A helical minibinder for the ATP synthase delta subunit

The site on the bacterial ATP synthase delta subunit posed a problem of mixed chemistry. Aliphatic and aromatic side chains from two helices and the neighboring strands formed a greasy surface, bordered by lysines and glutamate. A binder had to cover the nonpolar part without stranding a charge away from water.

Target sequence: MKEMIVKRYVKALFENFGDDRLNDFLSSLNKISSLYGMEKFKTILQSPDVEKQTKEEFVLSCVDQKDKEVVNFIKLLSSNDRLLLIPNITKELQRRVSQRDNIYEGELISDWDISKEEVKKLENGFGKKFGATVKLNVSKGDYPGIKIAIDGLGVEASFSVDRLKAQITEHILKAI

Starting binder, 63 residues: MEEIFRFLVIIQILLRIHGSSKRDEYREKILQALMQYLRNNGFSDEQVEKIKKNLKKFFDSFP

Co-folded model of the target and the binder:
């Protein structure tokens, strides 16, 4: 039920707005959705003792009033008692926008500084394999190898330096 | 020393990504890098050639 309702709102946004406007809409919803991480913000919206109009005004105070389309969307959600769905709607909208643009972000974790050229080769390789644009966010960790995760493409793999070294050393030793 | 194996990890990933379309190219890059490493570390030409043959079999076992 909740998932179906969320998908209906996102479908309506796609049917009524062009690509650039959807990007702006998503940016606005991300800002609002981030406030749901605050316990006091959630408590107000969840309270049965707070009037619907008061909840609506509270969320609207976080929005640029010149953005009439976002304001009207929030009012629509409010009239249906669905302000609590904003994080879910934002997540689904983000998923659909990424799928439309065919752009996927991933993580690359390693214990050494991988060159920008090497990262670009990996991004291009994954992009060609999946027919997509891939961006890898590189971070330094304690893993002696490379860990790659590209969530939207189902990629999750680890490549150990020590494992590769052991395999190659074994084959060198067999030859001599 | 670890720099060559870090390089080879990246080549291993590229080999897995590209599959058969670039398999021979990446396998040759791996072999060339390893053979140069062995020569730089005092292995004879005869030893390098024996090792090359054995490593080629190893990399040919990759999908």

The starting binder laid its first helix across target Leu122, Ile146 and Phe159, while its second and third helices met the target helix bearing Ile168, His171 and Ile172. Every structure and outcome described here was computed, and none was measured. Each mutant was compared with the parent, the best design up to that point.

The first mutant combined binder Arg6 to Gln with Leu8 to Thr, and predicted affinity fell steeply. In the parent, Arg6 rested against target Trp112, and Leu8 grazed Leu164 and Ile168. The mutant could not be placed reliably on the target. Both replacements shortened a side chain, and threonine suits helices poorly, but their effects could not be separated.

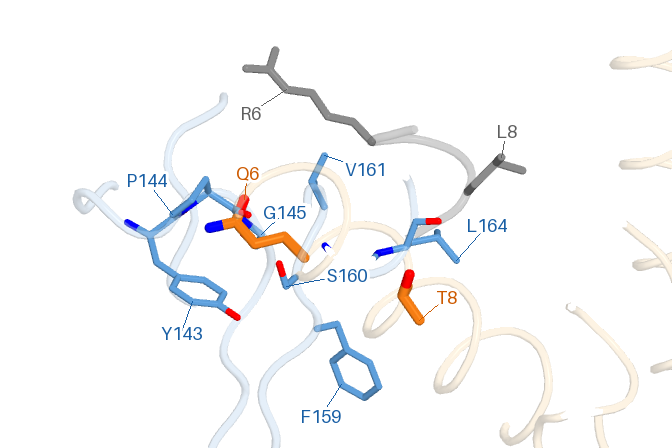
Binder Arg6 to Gln and Leu8 to Thr, laid onto the parent's pose near target Phe159, Val161 and Leu164, with old side chains gray, new ones orange and target residues blue. In every panel, a dashed line is a polar contact in that particular model; the text goes by what most predictions agree on, which may be fewer bonds.

Changing binder Ile10 to His lowered predicted affinity. The isoleucine had lain against target Glu118 and Ile146 from the first helix, whereas the mutant's binding mode was uncertain. A flat, polar imidazole was probably a poor substitute for branched hydrocarbon beside Ile146.

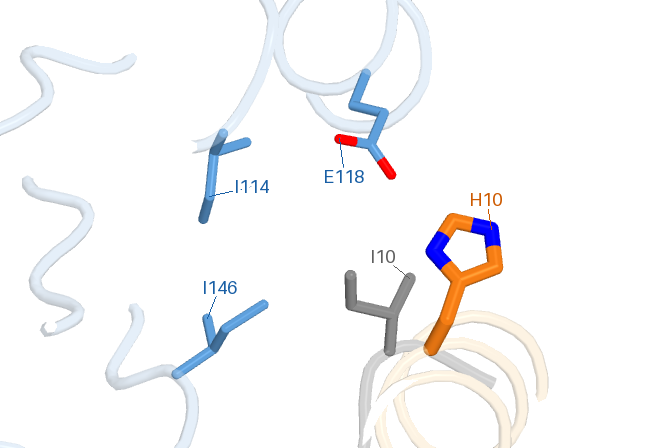
Binder Ile10 to His, with target Ile114, Glu118 and Ile146.

With binder Phe5 to Leu and Leu14 to Ile together, predicted affinity fell. Phe5 had covered target Lys165 and Ile168, and Leu14 had met Lys121 and Leu122. No dependable complex emerged. Both positions stayed hydrophobic, so size or shape presumably mattered at one or both.

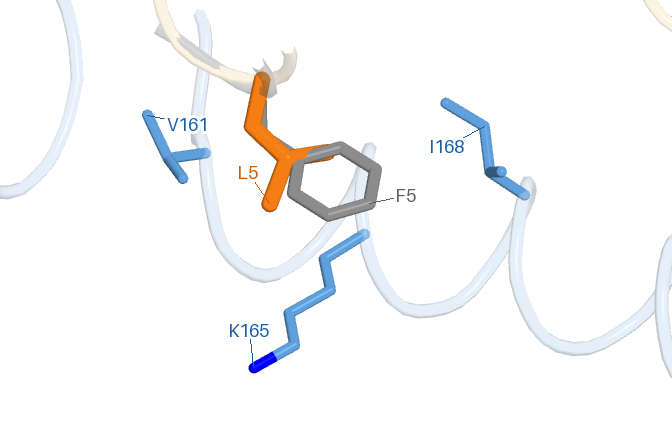
Binder Phe5 to Leu, with target Val161, Lys165 and Ile168.

Binder Phe5 to Trp raised predicted affinity, and this mutant became the parent. The indole kept the same partners, target Lys165 and Ile168, while Leu38 in the binder's second helix gained contact with Ile172. The broader ring plausibly covered more of the isoleucine and of the lysine's hydrocarbon stem.

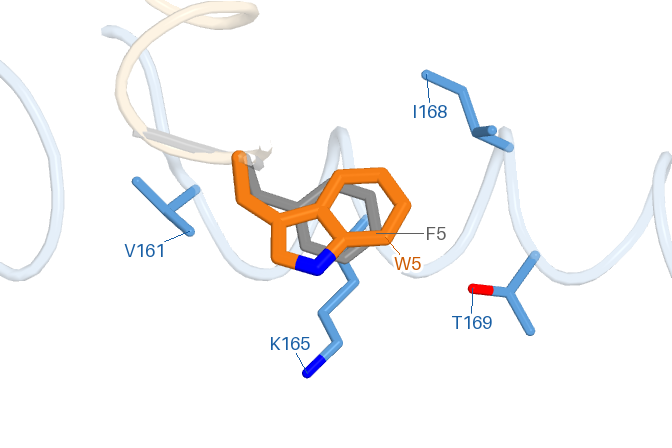
Binder Phe5 to Trp, with target Val161, Lys165, Ile168 and Thr169.

Predicted affinity fell when binder Asn54 was changed to Ile. From the third helix, the asparagine had hydrogen-bonded to the backbone of target His171 and touched Ala175. The mutant's placement was doubtful, but an isoleucine side chain cannot form that bond, a likely reason for the loss.

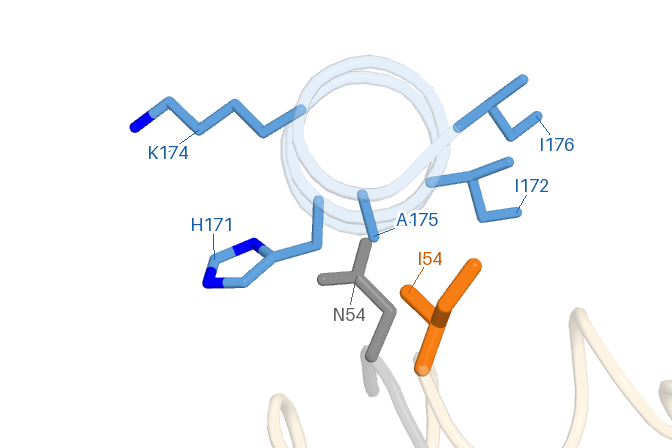
Binder Asn54 to Ile, with target His171, Lys174 and Ala175.

Binder Leu8 to Ile left predicted affinity essentially unchanged, and the parent was kept. Leucine had only skimmed target Leu164 and Ile168. Isoleucine pressed more firmly on Leu164, but binder Gln12 lost contact with Phe159, so the small changes may have canceled.

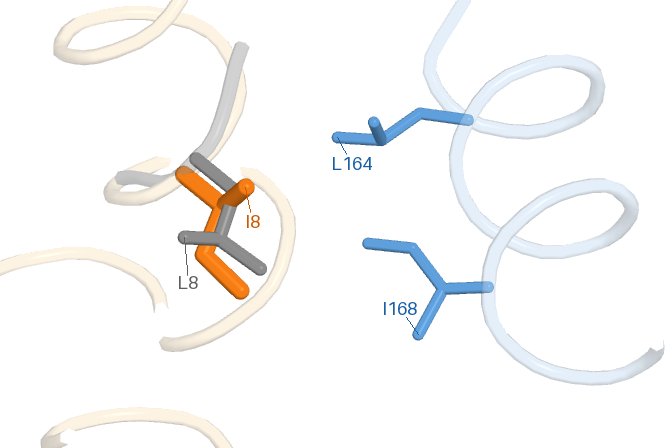
Binder Leu8 to Ile, with target Leu164 and Ile168.

The pairing of binder Ile17 to Leu with Gly19 to Ser brought a large rise in predicted affinity, and both were carried forward. Leu17 kept target Gly125 and Phe126 but let go of Lys129, and loop position 19 had no lasting target contact before or after. Binder Gln12 also left Phe159, and Ile13 left Ile148, so the contacts did not explain the gain. Leucine's preference for helices or a less flexible loop may have contributed.

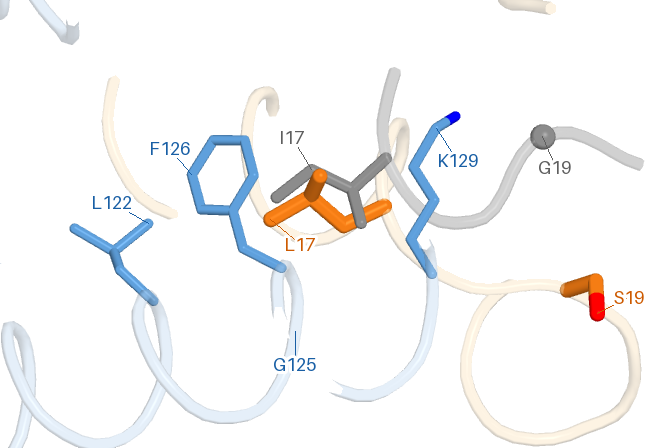
Binder Ile17 to Leu and Gly19 to Ser, with target Leu122, Gly125, Phe126 and Lys129.

Binder Ile13 to Arg, made alongside Leu55 to Gly, sent predicted affinity sharply down. Ile13 had nestled among target Leu122, Ile146 and Phe159, and Leu55 had leaned on Ile168. The prediction no longer settled on a trustworthy complex. Either mutation could have been responsible, since one brought charge to a hydrophobic patch and the other removed a side chain and probably loosened the third helix.

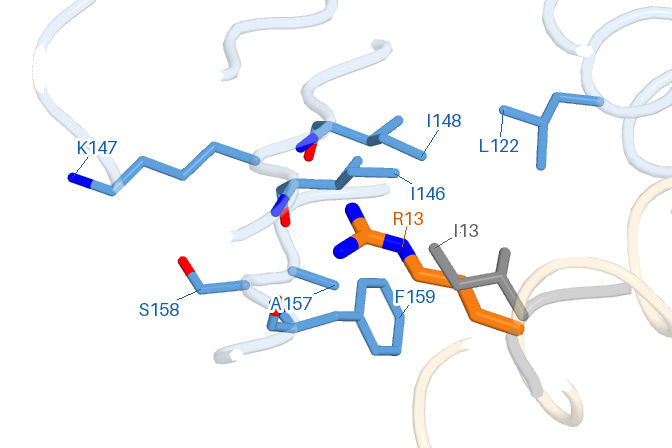
Binder Ile13 to Arg, laid onto the parent's pose, with target Leu122, Ile146, Ile148 and Phe159.

For binder Arg6 to Met with Arg16 to Pro, predicted affinity fell a long way. Met6 kept target Trp112 and added Ile114, while Pro16 gave up the arginine's contact with Phe159 and only brushed Lys129. Elsewhere, binder Gln12 and Ile13 gained contacts, but Ile10 lost Ile146 and Leu38 lost Ile172. Proline, which lacks the backbone NH that a helix uses, was the likelier cause, although it was not tested alone.

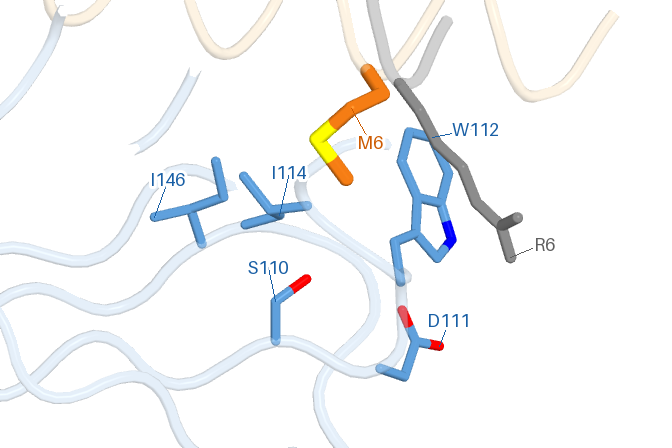
Binder Arg6 to Met, with target Trp112, Ile114 and Ile146.

Predicted affinity rose with binder Phe7 to Tyr, which passed into the parent. Neither ring in this first-helix position made persistent contact with the target. Binder Lys29 no longer lay close to the like charge of target Lys121, but whether that mattered was unclear, and any benefit of the hydroxyl was presumably indirect.

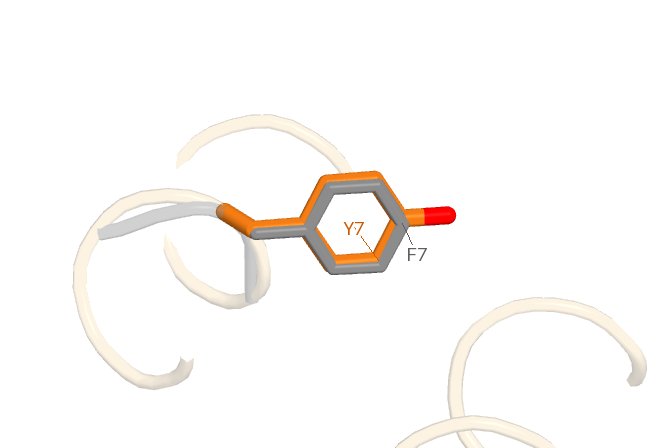
Binder Phe7 to Tyr, with no target residue near enough to be drawn.

Combining binder Leu34 to His with Asn54 to Lys caused a large fall in predicted affinity. Leu34 had met target Ile168, and Asn54 had bonded to the His171 backbone and touched Ala175. The mutant's position was unresolved. A polar ring facing Ile168, a long cation replacing the short amide, or both could account for the result.

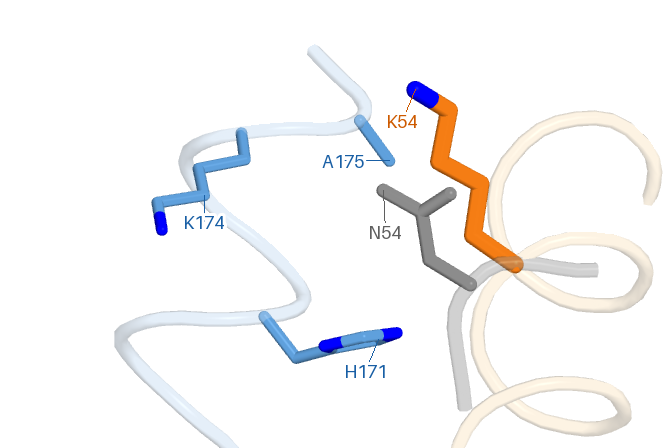
Binder Asn54 to Lys, with target His171, Lys174 and Ala175.

When binder Leu17 was changed to Phe, predicted affinity dropped heavily. The ring kept target Phe126 and reached Phe159, leaving Gly125 to binder His18. Binder Gln12 and Ile13 gained contacts, but Ile10 lost Ile146 and Leu38 lost Ile172. A rigid ring was perhaps too bulky here, shifting the binder at the expense of distant packing.

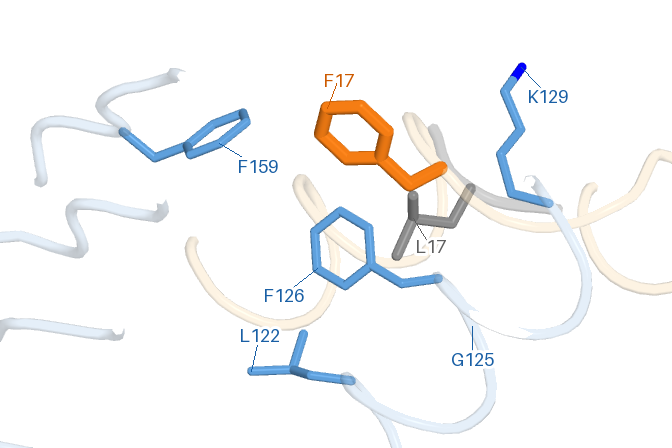
Binder Leu17 to Phe, with target Gly125, Phe126, Lys129 and Phe159.

Binder Phe43 to Val produced a fall in predicted affinity. From its loop, the phenylalanine had reached target Ile172, and valine was apparently too short to do so. Binder Arg16 gained a backbone hydrogen bond to Lys129 and closer contact with Phe159, which evidently did not compensate.

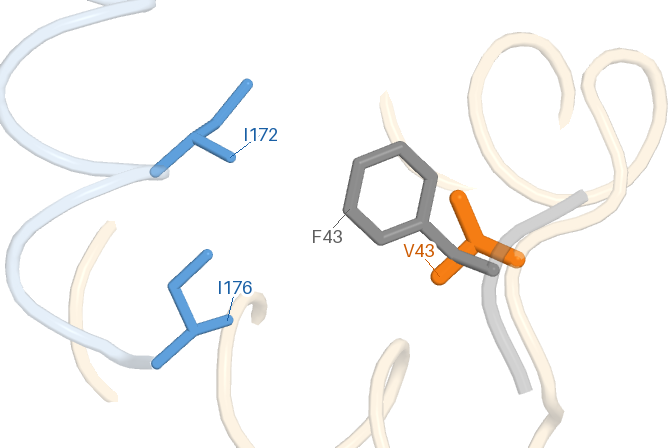
Binder Phe43 to Val, with target Ile172 and Ile176.

After binder Arg16 to Lys, predicted affinity declined. The parent's arginine had only grazed target Lys129 and Phe159, whereas lysine made a backbone hydrogen bond to the first and lay against the second. Binder Val9 also gained Phe159, and Ile13 gained Ile148. These added contacts left the decline unexplained.

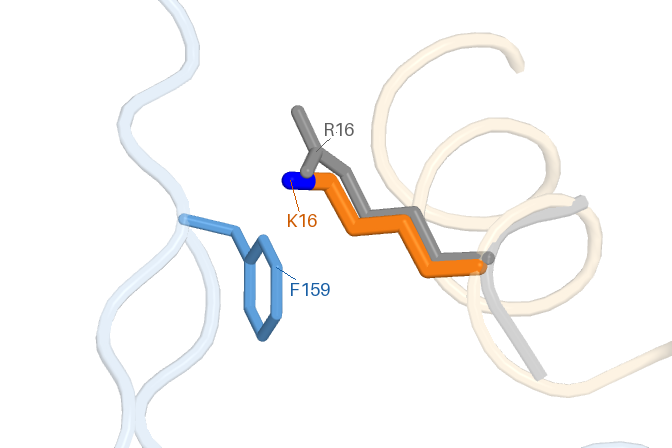
Binder Arg16 to Lys, with target Phe159.

Binder Leu8 to Ala and Arg16 to Leu together lifted predicted affinity, and both entered the parent. Ala8 stayed marginal to target Leu164 and Ile168, as leucine had been, while Leu16 settled against Phe159. Binder Val9 gained Phe159, and Ile13 gained Phe126 and Ile148, though Ile10 lost Ile146. An uncharged, helix-favoring residue may have suited Phe159 better than arginine, lysine or proline, but the credit belonged to the pair.

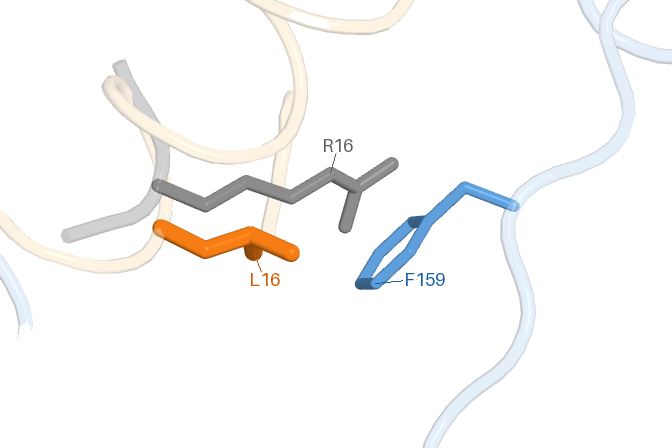
Binder Arg16 to Leu, with target Phe159.

Predicted affinity held about level with binder Lys29 to Ile, which was not retained. In this parent the second-helix lysine again lay near target Lys121. Isoleucine removed that like-charge pairing and made no regular target contact, while binder Ile10 picked up Trp112. The repulsion had probably cost little.

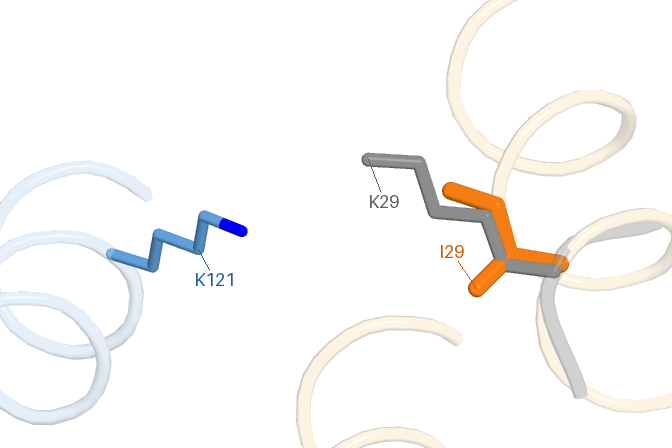
Binder Lys29 to Ile, with target Lys121.

With binder Lys50 to Trp, predicted affinity fell markedly. Both side chains made only glancing contact with target Ala175 from the third helix, so the contacts offered no explanation. Replacing a charged residue with a large ring that found little to cover may have been unfavorable in itself.

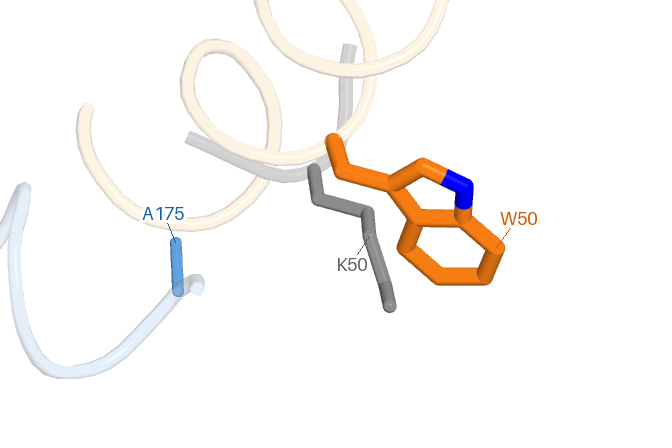
Binder Lys50 to Trp, with target Ala175.

The best design overall carried Phe5 to Trp, Phe7 to Tyr, Leu8 to Ala, Arg16 to Leu, Ile17 to Leu and Gly19 to Ser. Its predicted affinity was far above that of the starting binder, and its interface was modeled with confidence.

Final binder: MEEIWRYAVIIQILLLLHSSSKRDEYREKILQALMQYLRNNGFSDEQVEKIKKNLKKFFDSFP

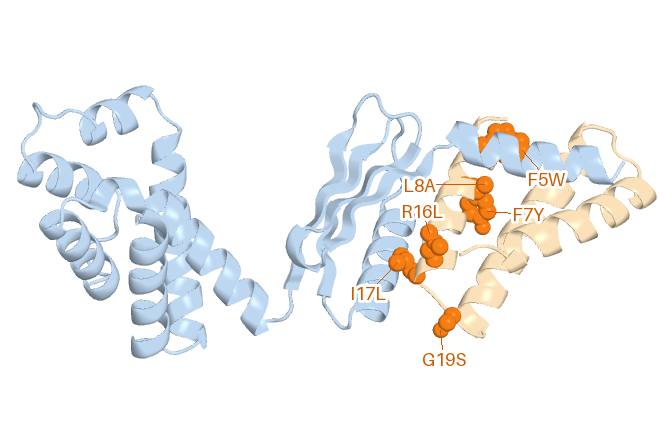
The whole final complex, with the target pale blue, the binder pale orange and side chains that differ from the start as orange spheres.

The predictions favored closely fitted hydrophobic side chains over two regions of the target. Binder Val9, Ile13, Leu14, Leu16 and Leu17 together covered the patch formed by target Leu122, Phe126, Ile146, Ile148 and Phe159, with Ile10 alongside and Arg6 against Trp112. On the target helix bearing Ile168 and Ile172, they favored a broad aromatic at binder position 5, a ring with reach at 43 and the hydrogen-bonding amide of Asn54. Binder Leu34, Leu38, Ile51, Leu55, Phe58 and Phe59 completed that surface, though none was varied alone. Tyrosine was preferred at position 7, away from the interface.

The predictions disfavored histidine at binder position 10, lysine at 16, phenylalanine at 17, valine at 43, tryptophan at 50 and isoleucine at 54. Paired mutations also cautioned, less conclusively, against charged or polar groups on the hydrophobic face and against proline or glycine within the helices. Added contacts did not by themselves foretell a rise in predicted affinity.